Client: The site on this protein adenylyltransferase from Methanomicrobiales sets greasy helical side chains and a strand edge among charged residues. How does a nanobody cover the hydrophobic part while satisfying the polar groups around it?

The target sequence is: MTESQSIKEDVLAKLKVHLPELRERFGIETIGIFGSVSRGEDRPESDVDVLYTFRPGESTLANLVSLGAYLEELFGRKVDLIAERSLSPYIRSEVIAEVVMI

The starting nanobody is: DVQLVESGGGLVQPGGSLRLSCAASGRTDSILEMGWFRQAPGKEREFVVAIFWEGSDDDAVSLEGRFTISRDNAKNTVYLQINSLRPEDTAVYYCASMLSFRVELLVRPEGYDYWGQGTLVTVSS

Computed backbone of the complex, before any changes:
Amino acid sequence: MTESQSIKEDVLAKLKVHLPELRERFGIETIGIFGSVSRGEDRPESDVDVLYTFRPGESTLANLVSLGAYLEELFGRKVDLIAERSLSPYIRSEVIAEVVMI
Amino acid sequence: DVQLVESGGGLVQPGGSLRLSCAASGRTDSILEMGWFRQAPGKEREFVVAIFWEGSDDDAVSLEGRFTISRDNAKNTVYLQINSLRPEDTAVYYCASMLSFRVELLVRPEGYDYWGQGTLVTVSS
């Protein structure tokens, strides 16, 4: 039936299962996906766009690098991490409308 | 969205030190990391140092210990301190800002969204 199937549901399931670890190890407060994966329009080469926030005091380079490496291994895809505060005004409303938060 | 202006380049003697400045303006609240790259004639841009915008001064990654980075949040400015200068440090030094993070691009130019004009550092031989 579906030959090139979106990884959306797999990514969301993995995020849900691993959320306690993401919070505990990396200081994540909120996390979700947007972009082509969230819309189910991803191709095999698509990156996974992740929108995140850290708990107060947890916003460090070490946590960000570790989170990125962890998610790339978890999804088997390259991951683009975007902090909510870093969203371009041009795309912010579109991102917020399509983001799937866990 | 973000504008970056470097200054502080010039001619220096081997073994000397130099401090470069990069002033950021515009949507500086969107910046995740600030970094310095350099490009010598005939070479590709090379990573020098970066600092996490929200973190402490210790939250930085550097090519080597001769390069340190600091910031002045009140002025939206980062500084590159270059010590023990060598002739091979001669290059145009560029400031860059990263607004989204991909771990494999931390030290690569492709990971940085906005760039300054560059400032020339010449170390006499």

Consultant: The structures here are computed, not measured, so read every effect on binding as a prediction. Numbering is sequential along each chain, not by an antibody scheme.

At the start, the binder's CDR1 loop lies along target R85 to P89, and CDR2 covers target S59 to L61. In CDR3, binder F101 rests against target L64, V65 and L81, while binder S100, R102 and E104 face the charged region of target D47, E72, K78 and D80.

Client: What does the replacement F52L in the binder's CDR2 do?

Consultant: Predicted affinity rises, making this the current lead. Phenylalanine touches target S59, T60 and L61; leucine keeps T60 and L61, and binder V61 also reaches target L61. However, binder D29 and S30 lose their backbone hydrogen bonds to target R85 and S86, so the contacts do not clearly explain the gain.

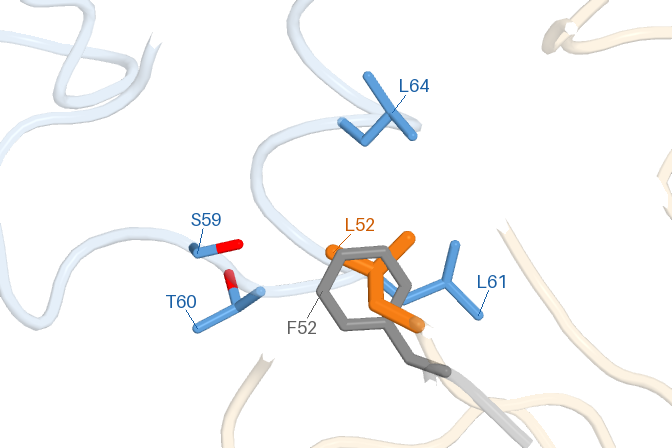
F52L beside target S59, T60, L61 and L64, with the old side chain gray, the new one orange and target residues blue. Only one of the repeated predictions is pictured each time, with dashes for its possible hydrogen bonds; some don't hold up in repeat predictions, and the text doesn't count them.

Client: What about adding S30L and F101I?

Consultant: That variant scores far below the current lead and has no reliable placement on the target. Binder S30 only grazes target S86 in the lead, but F101 covers a hydrophobic patch and pairs its backbone with target L81. Beta-branched isoleucine may fit there poorly, though either replacement could be responsible.

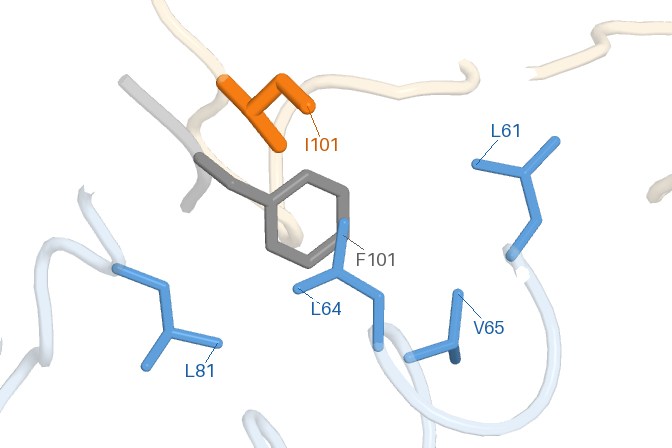
F101I with target L61, L64, V65 and L81.

Client: And L52Q with D59W?

Consultant: Predicted affinity falls sharply, and the binding mode is uncertain. In the lead, binder L52 contacts target T60 and L61, and binder D59 hydrogen-bonds to the backbone of target L61 and A62. Tryptophan cannot accept such bonds, and glutamine makes a greasy contact polar; both may hurt.

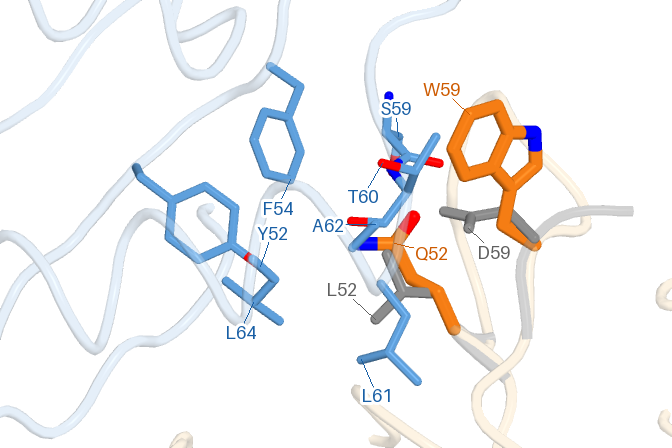
L52Q and D59W laid onto the earlier design's pose, near target S59, T60, L61 and A62.

Client: How does L52Y fare alongside V103P?

Consultant: It scores far below the current lead. The binder's new tyrosine hydrogen-bonds to the target's own Y52 and touches target S59, L61 and L64. Binder position 103 shifts from target V65 and G68 to G68, E72 and V79, while binder R102 loses its salt bridges to target D47 and D80. Proline may distort CDR3, but the pair does not isolate it.

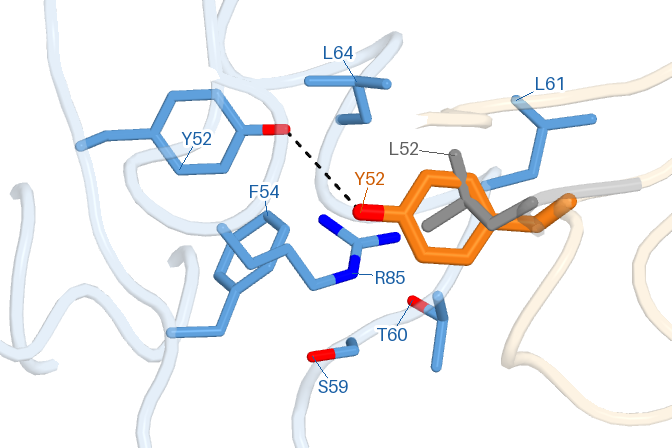
Binder L52Y among target Y52, S59, T60, L61 and L64.

Client: What happens with S30I and L32F in CDR1?

Consultant: Predicted affinity decreases greatly, with no dependable complex to inspect. Both original residues make only glancing contact, S30 with target S86 and L32 with residues including target L64 and L81. The larger side chains may lack room.

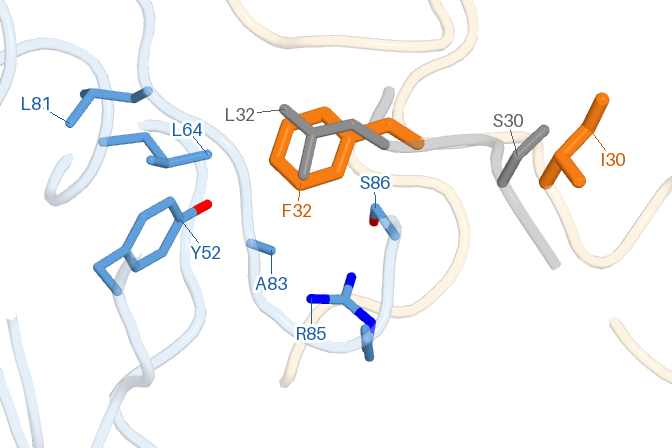
L32F and S30I near target L64, L81, A83 and S86.

Client: Suppose L52Y comes with D58N?

Consultant: Predicted affinity increases, and both replacements enter the current lead. Tyrosine retains leucine's contacts with target T60 and L61 and adds packing and a hydrogen bond at target S59. A ring bearing a hydroxyl plausibly suits this partly polar surface. Binder R27 and S30 gain hydrogen bonds to target L87 and S86, while binder V61 leaves target L61. Binder position 58 has no lasting contact before or after, yet an indirect contribution remains possible.

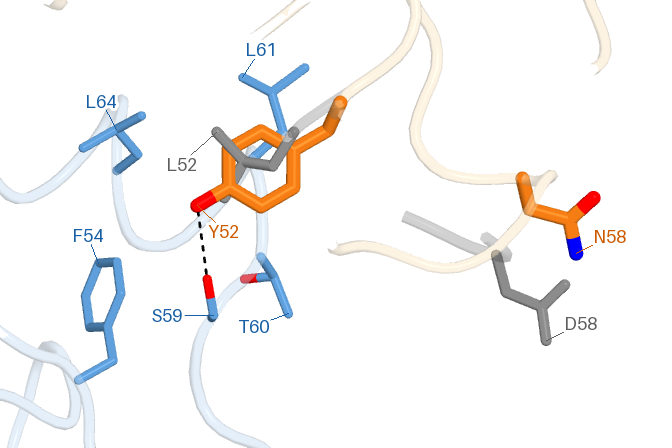
L52Y and D58N with target S59, T60 and L61.

Client: What does E33A do on its own?

Consultant: It scores far below the new lead. The glutamate merely brushes target L61, alanine makes no consistent contact, and binder V103 loses its hold on target G68. Those small changes hardly account for so large a loss.

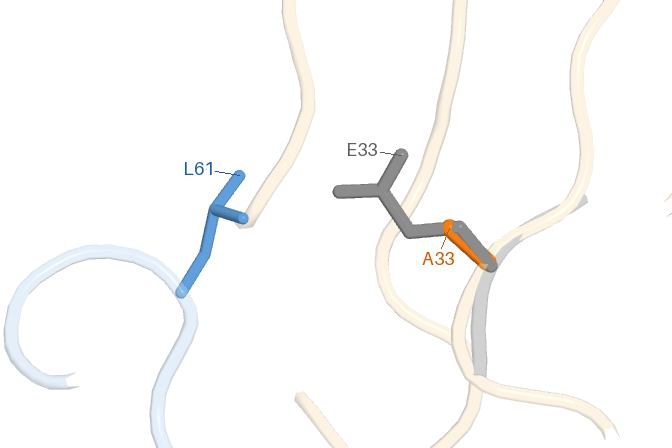
E33A beside target L61.

Client: And E33G?

Consultant: Predicted affinity falls here too, though less steeply. Glycine does not engage the target, and CDR2 contacts rearrange: binder Y52 and E54 lose hydrogen bonds to target S59, the tyrosine bonds to target Y52 instead, and binder D59 gains contacts with target T60 and A62. Binder E33 may help position the neighboring loops.

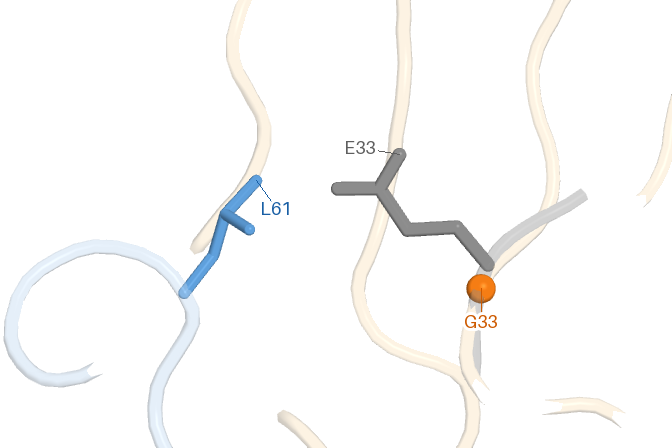
E33G beside target L61.

Client: How does S30Y compare?

Consultant: Predicted affinity decreases markedly. Serine rests on target S86 and forms a backbone hydrogen bond with it. Tyrosine spreads across target S86, S88 and P89 without that bond, and binder R27 loses its bond to target L87 and its contact with S88. The added bulk seems to come at the expense of polar pairing.

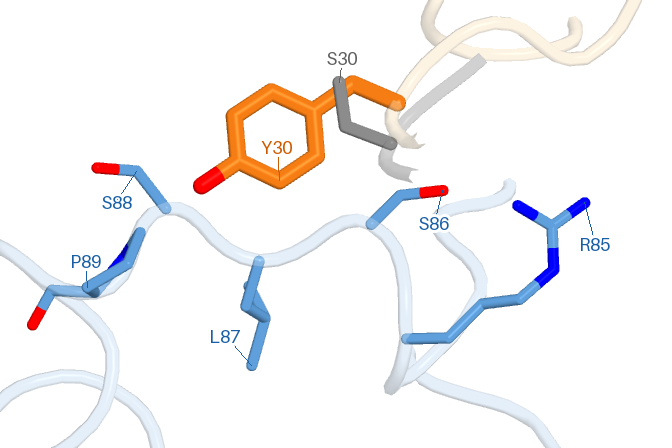
S30Y along target R85 to P89.

Client: What about S100N with E104D in CDR3?

Consultant: The pair scores far below the current lead. Asparagine stays against target I82 but lacks serine's hydrogen bond to target D80. Aspartate, like glutamate, forms a salt bridge with target K78 while sitting near the similarly charged target E72. Elsewhere, binder L32 leaves target L64 and binder S30 gains a bond to target R85. The missing D80 bond is a plausible cause, though not an isolated one.

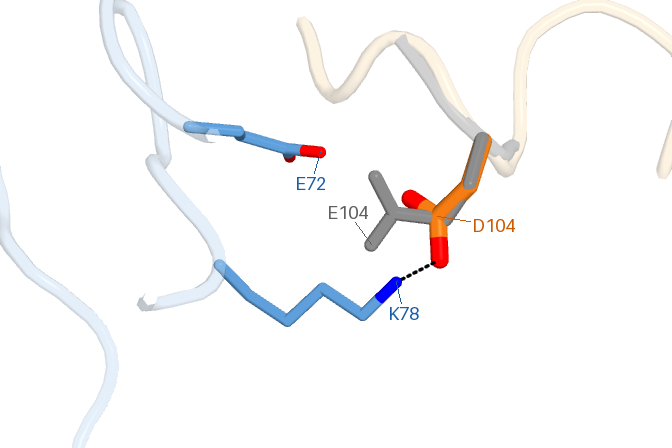
E104D with target E72 and K78.

Client: And E33L together with G55R?

Consultant: Predicted affinity falls. Leucine meets target L61 more fully than glutamate does, and binder V61 joins it. Arginine finds no stable partner where glycine skims target S59. Meanwhile, binder R27 and Y52 lose hydrogen bonds to target L87 and S59, and binder S30 loses packing against target S86, which may outweigh the hydrophobic gain.

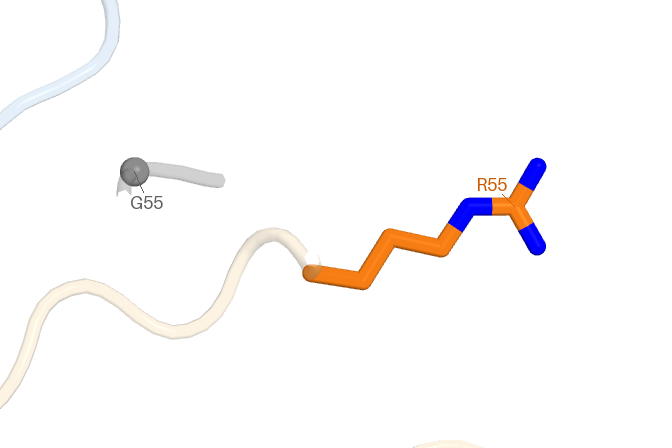
G55R with the old binder laid onto the new pose and no target residue near enough to draw.

Client: What comes of E104D with L105G?

Consultant: This variant scores far below the current lead, and its position on the target is unresolved. In the lead, binder E104 pairs with target K78, while L105 has no regular target contact. A shorter acid next to a flexible glycine might unsettle CDR3.

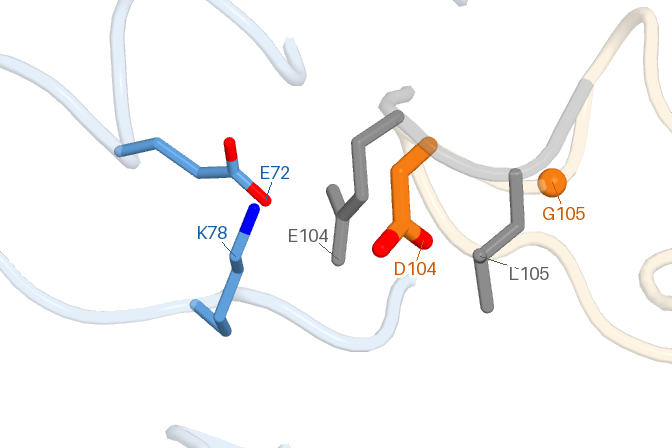
E104D and L105G with target E72 and K78.

Client: How about Y52R and E104N?

Consultant: There is a large decrease in predicted affinity, and no trustworthy pose. Arginine brings charge to where the binder's tyrosine covers target S59 to L61, and asparagine cannot keep the salt bridge to target K78. Their effects cannot be separated.

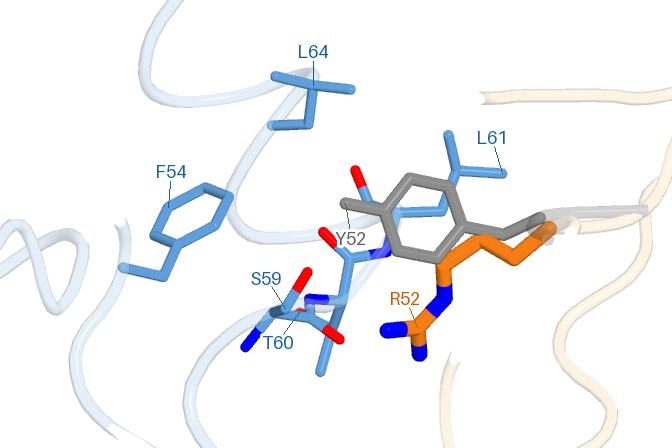
Y52R laid onto the earlier design's pose, near target S59, T60 and L61.

Client: And if Y52R is paired with D29E?

Consultant: Again predicted affinity falls steeply, without a convincing complex. Binder D29 only skims target R85 in the lead. Arginine is common to both variants, suggesting that it suits the surface around target L61 poorly, although it never appears alone.

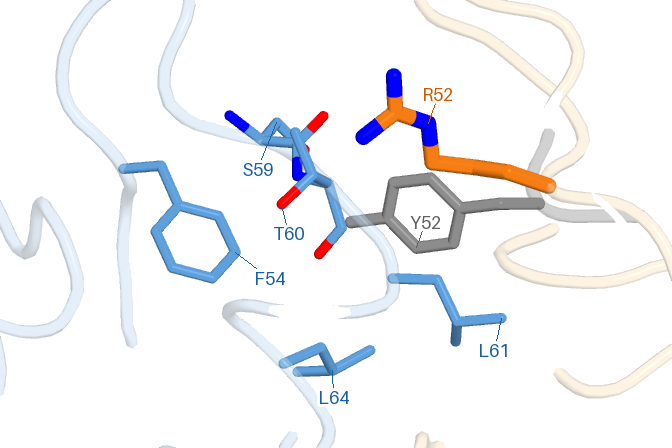
Y52R from this variant laid onto the earlier design's pose, with target F54, S59, T60, L61 and L64.

Client: What does E33W give?

Consultant: It scores far below the current lead and cannot be placed with confidence. Glutamate's faint contact with target L61 offers little explanation. Since small and large replacements alike lose ground, binder E33 may have a structural role.

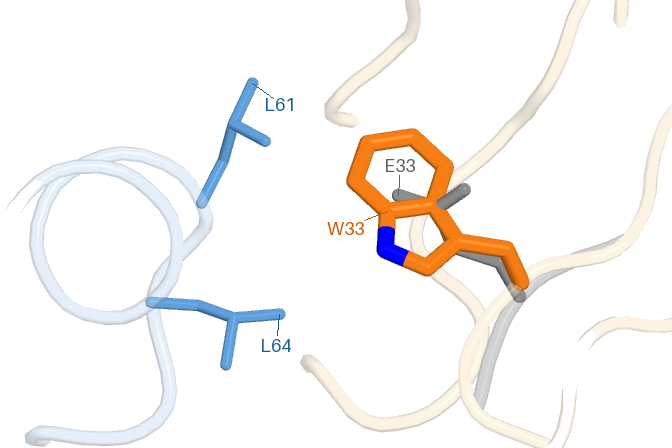
E33W near target L61 and L64.

Client: What is the effect of S100P?

Consultant: Predicted affinity decreases sharply. Proline touches target D80 and I82 but has no hydroxyl to reproduce serine's hydrogen bond to D80, which probably matters. Binder E54 also loses its bond to target S59 and binder R27 leaves target S88, while binder D59 gains contact with target T60.

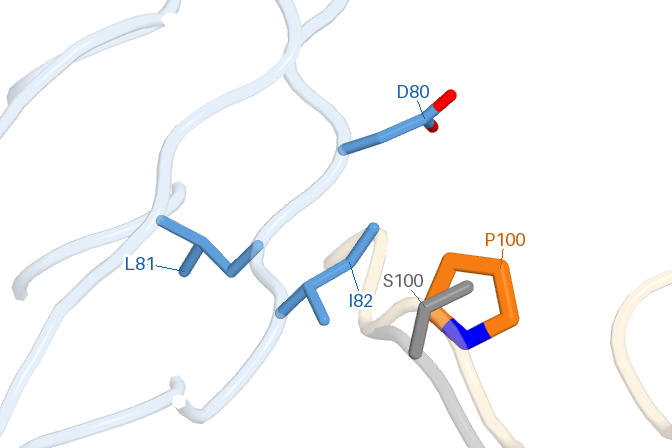
S100P against target D80, L81 and I82.

Client: And S100Y?

Consultant: That also scores far below the current lead. Contact with target I82 survives, but the bond to target D80 goes, as does the packing of binder E104 against target K78. Asparagine, proline and tyrosine all lose the same bond, suggesting that this spot favors a hydroxyl held close to the backbone.

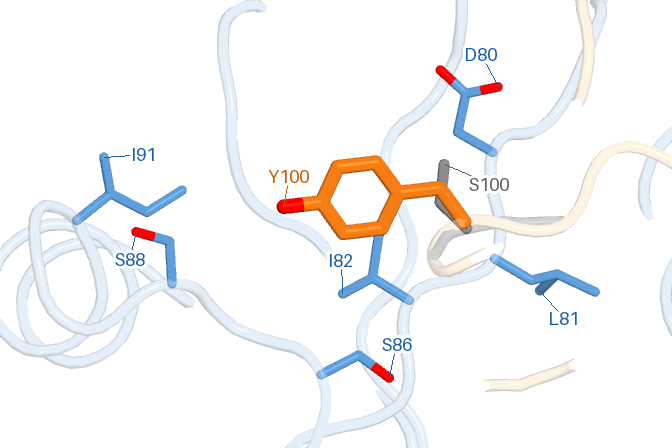
S100Y with target D80, I82, S86 and S88.

Client: What about V103I with E104Y?

Consultant: Predicted affinity rises, and this variant becomes the current lead. Isoleucine extends valine's contact with target G68 to A69 and E72. Tyrosine gives up the salt bridge to target K78 but still lies against it, hydrogen-bonds to target D47, and removes a negative charge near target E72. Binder R102 loses its salt bridge to target D47. Broader helix coverage and less repulsion may both help, so neither replacement earns sole credit.

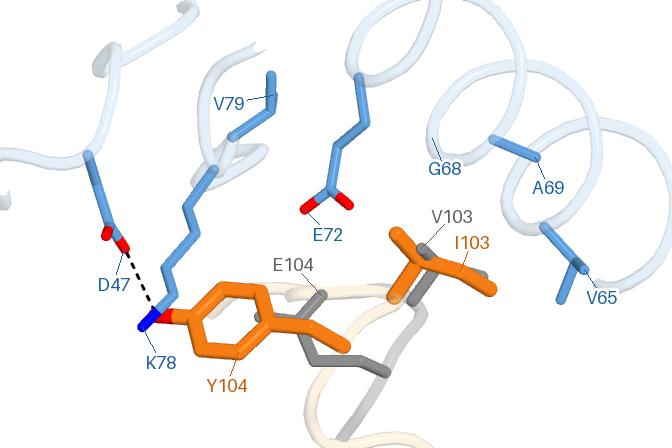
V103I and E104Y among target D47, G68, A69, E72 and K78.

Client: How do D29G and F101M fare?

Consultant: Predicted affinity is about unchanged, so the current lead stays. Methionine keeps phenylalanine's contacts with target L64 and V65 and the backbone bond to target L81, but no longer packs against L81. Glycine makes a backbone hydrogen bond to target R85, which aspartate hardly reaches, and binder L106 meets target V65. Gains and losses may cancel.

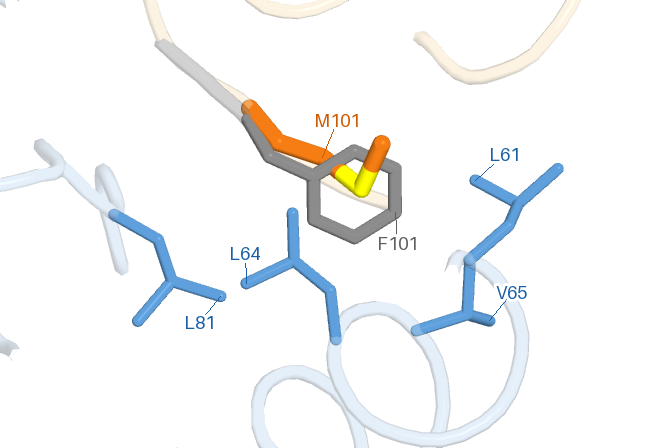
F101M with target L61, L64, V65 and L81.

Client: Which design comes out best overall?

Consultant: The one carrying F52Y, D58N, V103I and E104Y relative to the start. It scores far above the starting nanobody, with a confidently predicted interface.

Its sequence is: DVQLVESGGGLVQPGGSLRLSCAASGRTDSILEMGWFRQAPGKEREFVVAIYWEGSDNDAVSLEGRFTISRDNAKNTVYLQINSLRPEDTAVYYCASMLSFRIYLLVRPEGYDYWGQGTLVTVSS

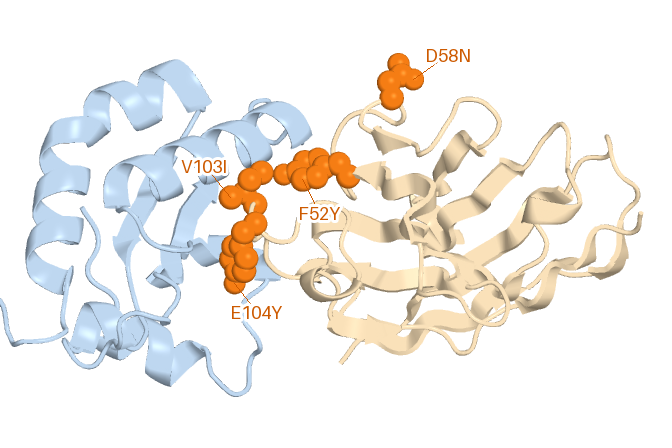
The whole final complex, with the target pale blue, the binder pale orange and side chains that differ from the start as orange spheres.

Client: So what does this target want from a binder?

Consultant: The predictions favor a hydrophobic center ringed by well-placed hydrogen bonds. In CDR3, that means phenylalanine at 101, or perhaps methionine, over target L64 and V65 with its backbone paired to target L81, and serine at 100 for target D80. Isoleucine at 103 and tyrosine at 104 are favored together, covering the helix and reaching target D47 without an acid beside target E72.

In CDR2, they favor an uncharged, largely hydrophobic residue at 52, with tyrosine alongside N58 doing best. Binder E54 pairs with target R85, and binder D59 with the backbone of target L61. In CDR1, R27, a small S30 and the I31 backbone hold the target stretch from R85 to P89, and binder E33 is worth keeping despite its slight contact.

They argue against bulk at binder position 30 and against replacing E33 or S100. Less certainly, because the evidence comes from paired replacements, they also disfavor arginine or glutamine at 52, tryptophan at 59, isoleucine at 101 and proline at 103.